Engineer: The binder covers a patch of the bacterial transcription antitermination protein NusG where strands, loops and a helix meet, mixing nonpolar and charged side chains.

Target: MARQINTGERNWYAIHTYAGYEDNVARNLKQRIQSLAKEDKIFNVIVPKEKKIKIRGGKRETIEEKIYPGYVLVEMIVTDDSWYVVRNTPSVTGFIGAGTIPTPLSKEEVDSLMKRMGWSV

Starting binder: SRPITAAEGVARLAELLRRLEEAQRRGASRAEIDRLRAEGRRILRRLSDAIDREPSSDPDFALNFHRYLVLSAFMKAGKVDFEALLAMVNSFQ

Analyst: All structures and outcomes here are computed predictions, not measurements. The binder's third helix lies across target Tyr68, Tyr71 and Glu109, while its second ends near target Arg116.

Engineer: What should swapping in I51W, S72K and F74I do to binding?

Analyst: Probably weaken it greatly. Binder Ile51, Ser72 and Phe74 originally meet target Arg116, Glu109 and Ala98 respectively. The mutant has no reliable placement, and no single swap can be blamed.

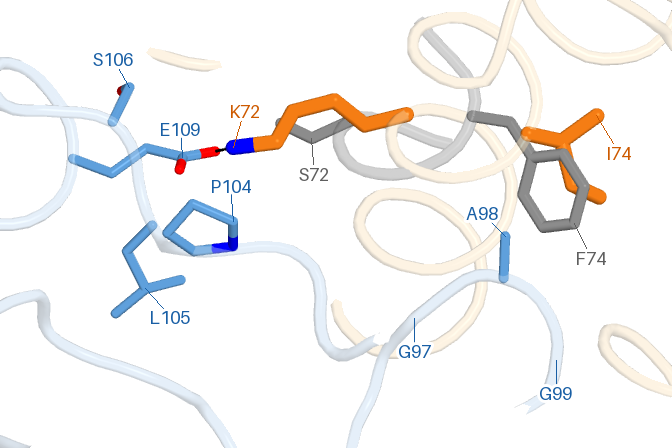
S72K and F74I near target Glu109 and Ala98, with old side chains gray, new ones orange and target residues blue. Only one of the repeated predictions is pictured each time, with dashes for its possible hydrogen bonds; only those that persist from model to model count as bonds in the text.

Engineer: What's the outcome of F74W with M88Q?

Analyst: A predicted improvement, making this the running best. The larger ring covers target Gly99 as well as Ala98. Glutamine, on the fourth helix, hydrogen-bonds to the backbone of target Gly97 and Gly99, which methionine only grazes. Glycine leaves backbone accessible, so either swap could help.

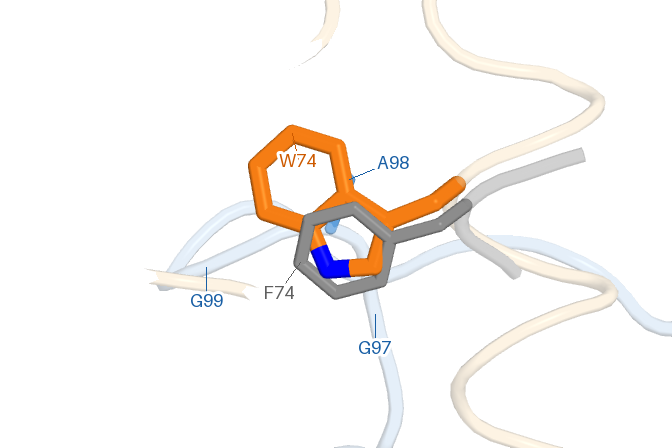
F74W beside target Gly97, Ala98 and Gly99.

Engineer: Would S72R hurt the binder's grip?

Analyst: Yes, predicted binding weakens. Arginine replaces serine's hydrogen bond to target Glu109 with a salt bridge and reaches target Pro104's backbone. But binder Phe65 and Leu69 lose target Tyr71, suggesting that the added bulk disturbs neighbouring packing.

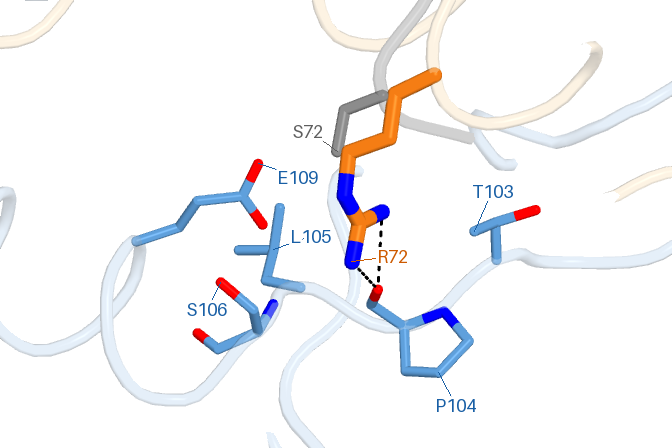
S72R beside target Pro104 and Glu109.

Engineer: Is V70E bad news?

Analyst: Yes, very bad for predicted binding. Valine skims target Ile96, whereas glutamate presses against it, probably burying a charge on nonpolar surface. Binder Phe65 also loses target Tyr71.

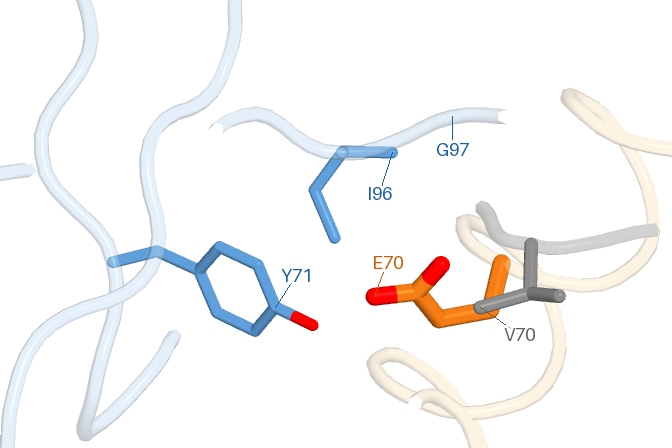
V70E near target Tyr71 and Ile96.

Engineer: What do you expect from Q24E?

Analyst: Probably no real change. Neither side chain at this first-helix position keeps contact with the target, and the swap is not retained.

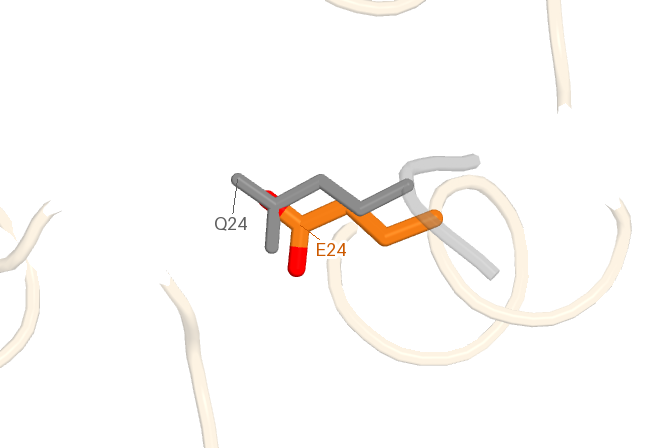
Q24E, with no target residue close enough to draw.

Engineer: How do R45Y, F61Q and H66D come out?

Analyst: With a large predicted reduction. Binder Phe61 rests against target Ile67, Tyr68 and Arg116, while glutamine merely brushes the last. Binder Asp66 keeps histidine's contacts with target Tyr71, and binder Tyr45 newly engages target Glu108. Lost aromatic packing is a plausible cause, though not isolated.

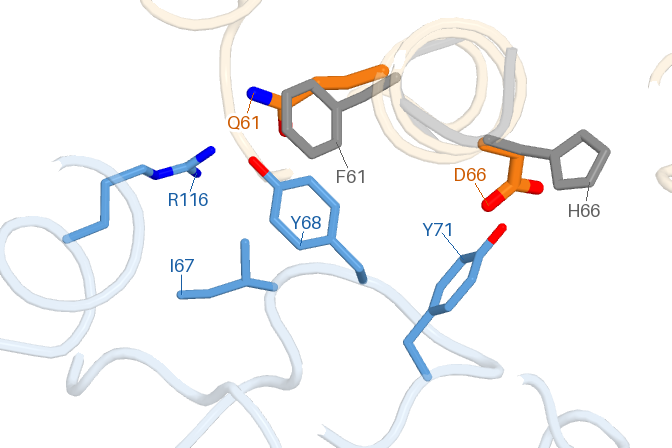
H66D and F61Q near target Ile67, Tyr68 and Tyr71.

Engineer: Would S56R, W74Y and S91A loosen the grip?

Analyst: Yes, binding should weaken sharply. Arginine turns a glancing contact with target Glu50 into a salt bridge, but tyrosine lacks tryptophan's reach to target Gly99. Binder position 91 stays uninvolved. Their separate effects are unresolved.

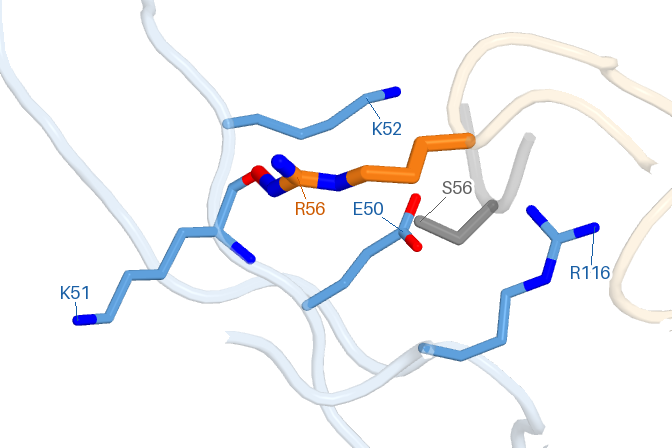
S56R near target Glu50 and Lys52, with the old binder laid onto the new pose.

Engineer: Is S72R with W74F bad news?

Analyst: Yes, predicted binding falls. Arginine again bridges to target Glu109 while packing around target Tyr71 is lost, and the smaller ring gives up target Gly99. S72R is unfavorable alone, so W74F's share is unclear.

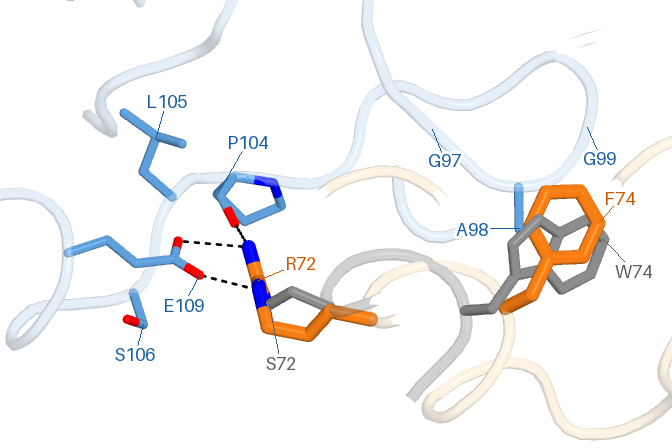
S72R and W74F near target Glu109, Ala98 and Gly99.

Engineer: What should Y68M and L69F do?

Analyst: Probably weaken binding greatly. Binder position 68 grazes target Glu109 either way. Binder Leu69 nestles against target Tyr71 and Ile96, but phenylalanine instead meets target Ala14, Tyr68, Leu105 and Leu113. Touching more residues may conceal a poorer fit.

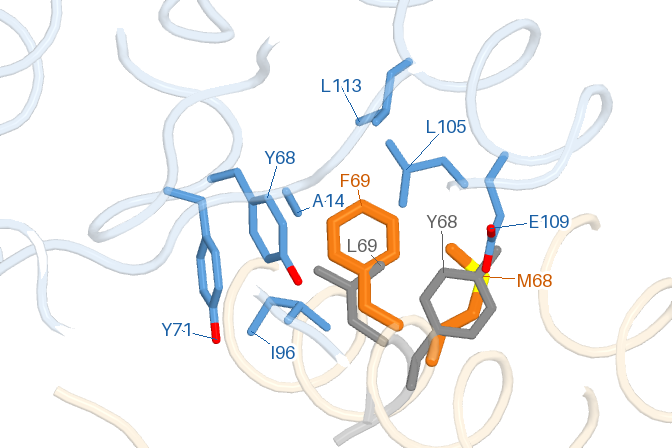
L69F and Y68M near target Tyr71, Ile96 and Glu109.

Engineer: What's the outcome of L69Q?

Analyst: A large predicted reduction, with no dependable bound arrangement. Glutamine is near leucine's size but polar, suggesting that the space by target Tyr71 and Ile96 needs a nonpolar occupant.

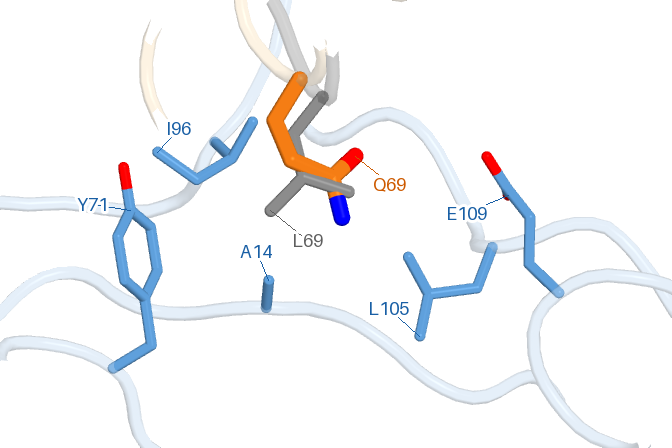
L69Q near target Tyr71, Ile96 and Leu105.

Engineer: Would Y68F hurt?

Analyst: No, binding should hold steady. Both rings only brush target Glu109, so the hydroxyl seems dispensable here. The running best keeps tyrosine.

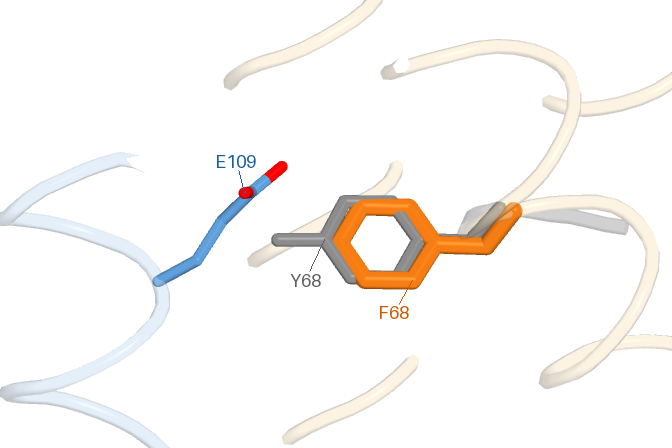
Y68F beside target Glu109.

Engineer: Are I4E, D52M and L86K bad news?

Analyst: No, good news for predicted binding, and all three join the running best. At the second helix's end, aspartate's hydrogen bond to target Ser112 gives way to methionine lying against target Ser112 and Leu113, with a backbone hydrogen bond to target Arg116. That nonpolar cover may explain the gain, though the other swaps, both off the interface, could contribute.

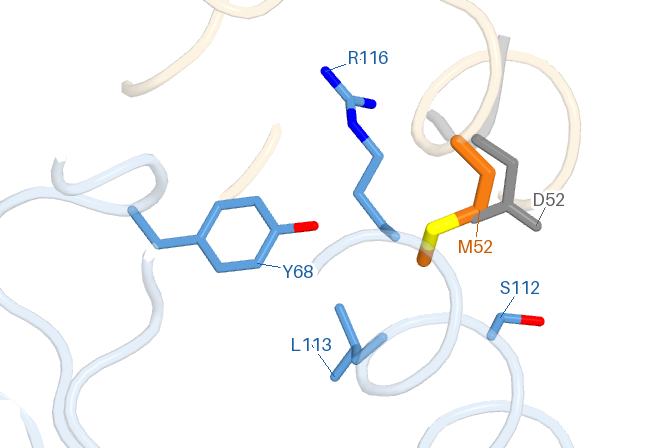
D52M beside target Ser112, Leu113 and Arg116.

Engineer: What do you expect from P55F with F65E?

Analyst: Probably much weaker binding, and the mutant cannot be placed with confidence. Binder Pro55 only skims target Arg116, but binder Phe65 sits among target Tyr68, Tyr71 and Leu113. A charge there is the likelier culprit, though the swaps are not separated.

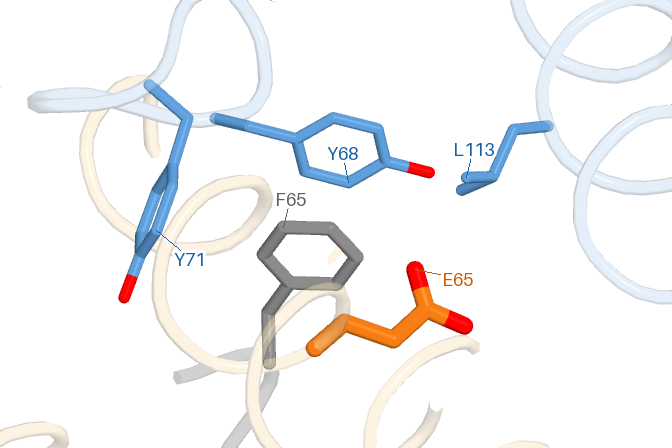
F65E near target Tyr68, Tyr71 and Leu113, with the mutant laid onto the earlier design's pose.

Engineer: How do A11R, M52D and W74F come out?

Analyst: With a large predicted reduction. Aspartate bonds to target Ser112 but forfeits methionine's packing, and both the ring and binder Gln88 lose target Gly99. Binder position 11 makes no lasting contact. Either reversal could matter.

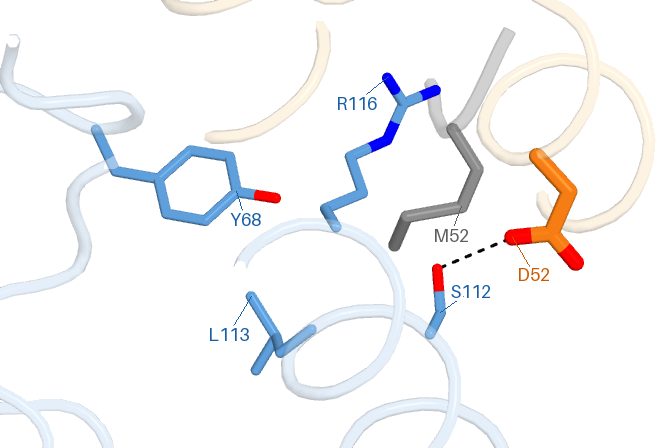
M52D beside target Ser112 and Leu113.

Engineer: Would R53K hurt the grip?

Analyst: Yes, it is expected to weaken binding. Both side chains are positive and scarcely reach target Arg116, so the contacts don't explain this.

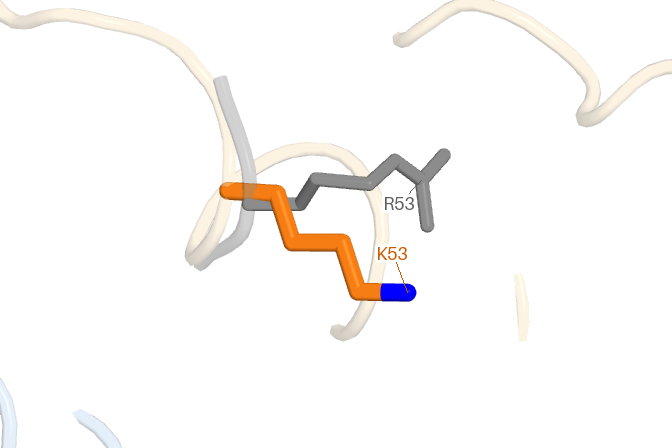
R53K, with no target residue near enough to draw.

Engineer: Is S56D bad news?

Analyst: Yes, very bad for modelled binding. This loop serine hydrogen-bonds to target Glu50 and touches target Ile67. Aspartate instead forms a salt bridge with target Lys52 but approaches target Glu65, and binder Glu54 and Phe61 lose contacts with target Arg116. Charge repulsion may shift the loop.

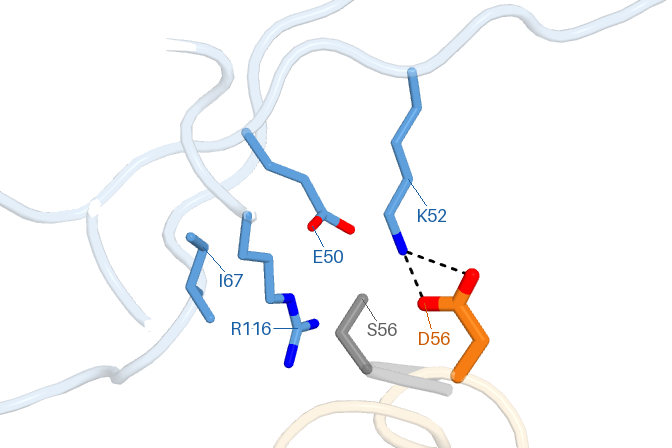
S56D among target Glu50, Lys52 and Ile67.

Engineer: What should D58S do?

Analyst: Probably strengthen binding, and it enters the running best. Neither loop residue holds a target contact, and binder Ile51 even loses its backbone hydrogen bond to target Arg116, so the contacts leave the gain unexplained.

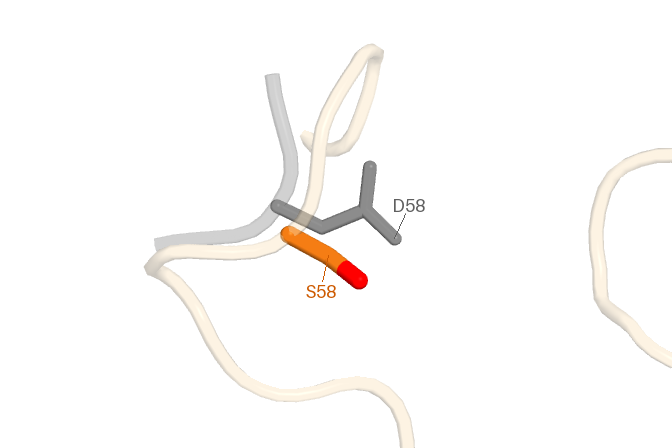
D58S, with no target residue within drawing range.

Engineer: What's the outcome of A77E with Q88Y?

Analyst: A large predicted reduction, with no trustworthy placement. Binder Ala77 grazes target Ala98, and binder Gln88 bonds to target Gly97 and Gly99. That loop may tolerate neither a nearby charge nor a bulky replacement for glutamine, but either swap could be responsible.

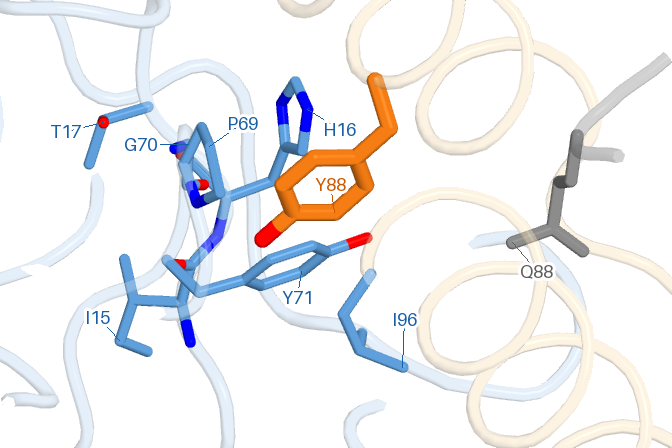
Q88Y near target His16, Tyr71 and Ile96, with the mutant laid onto the earlier design's pose.

Engineer: Which design is best overall?

Analyst: The one carrying I4E, D52M, D58S, F74W, L86K and M88Q, predicted to bind far better than the start, with a confidently modelled interface.

Final binder: SRPETAAEGVARLAELLRRLEEAQRRGASRAEIDRLRAEGRRILRRLSDAIMREPSSSPDFALNFHRYLVLSAWMKAGKVDFEALKAQVNSFQ

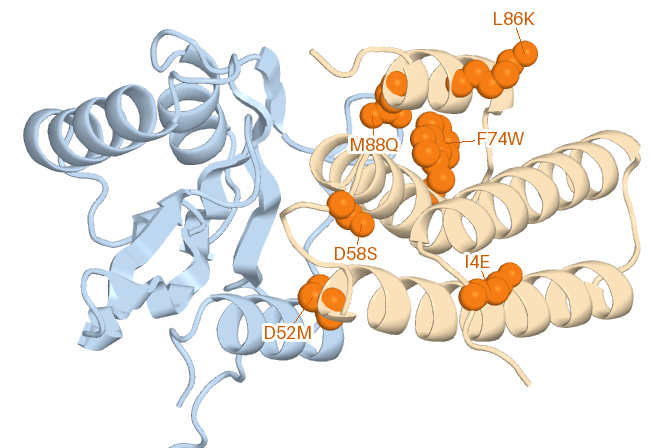
The final complex, with the target pale blue, the binder pale orange and side chains that differ from the start as orange spheres.

Engineer: What does this target want from a binder?

Analyst: The predictions favor a nonpolar centre on the third helix: aromatic binder Phe61 and Phe65 against target Tyr68, and a leucine at binder position 69 against target Tyr71 and Ile96. Around it, binder His66 hydrogen-bonds to target Tyr71, while the binder's small Ser72 and positive Lys76 engage target Glu109.

At the edges, they favor binder Trp74 and Gln88 along the target's glycine-rich loop and binder Met52 by target Leu113, although each arrives alongside other swaps. Serines suit binder positions 56 and 58, and arginine is preferred to lysine at 53.

They argue against glutamine at binder position 69, negative charge at 56 or 70 and probably 65, and long positive side chains at 72. A new salt bridge does not appear to repay lost packing on this surface.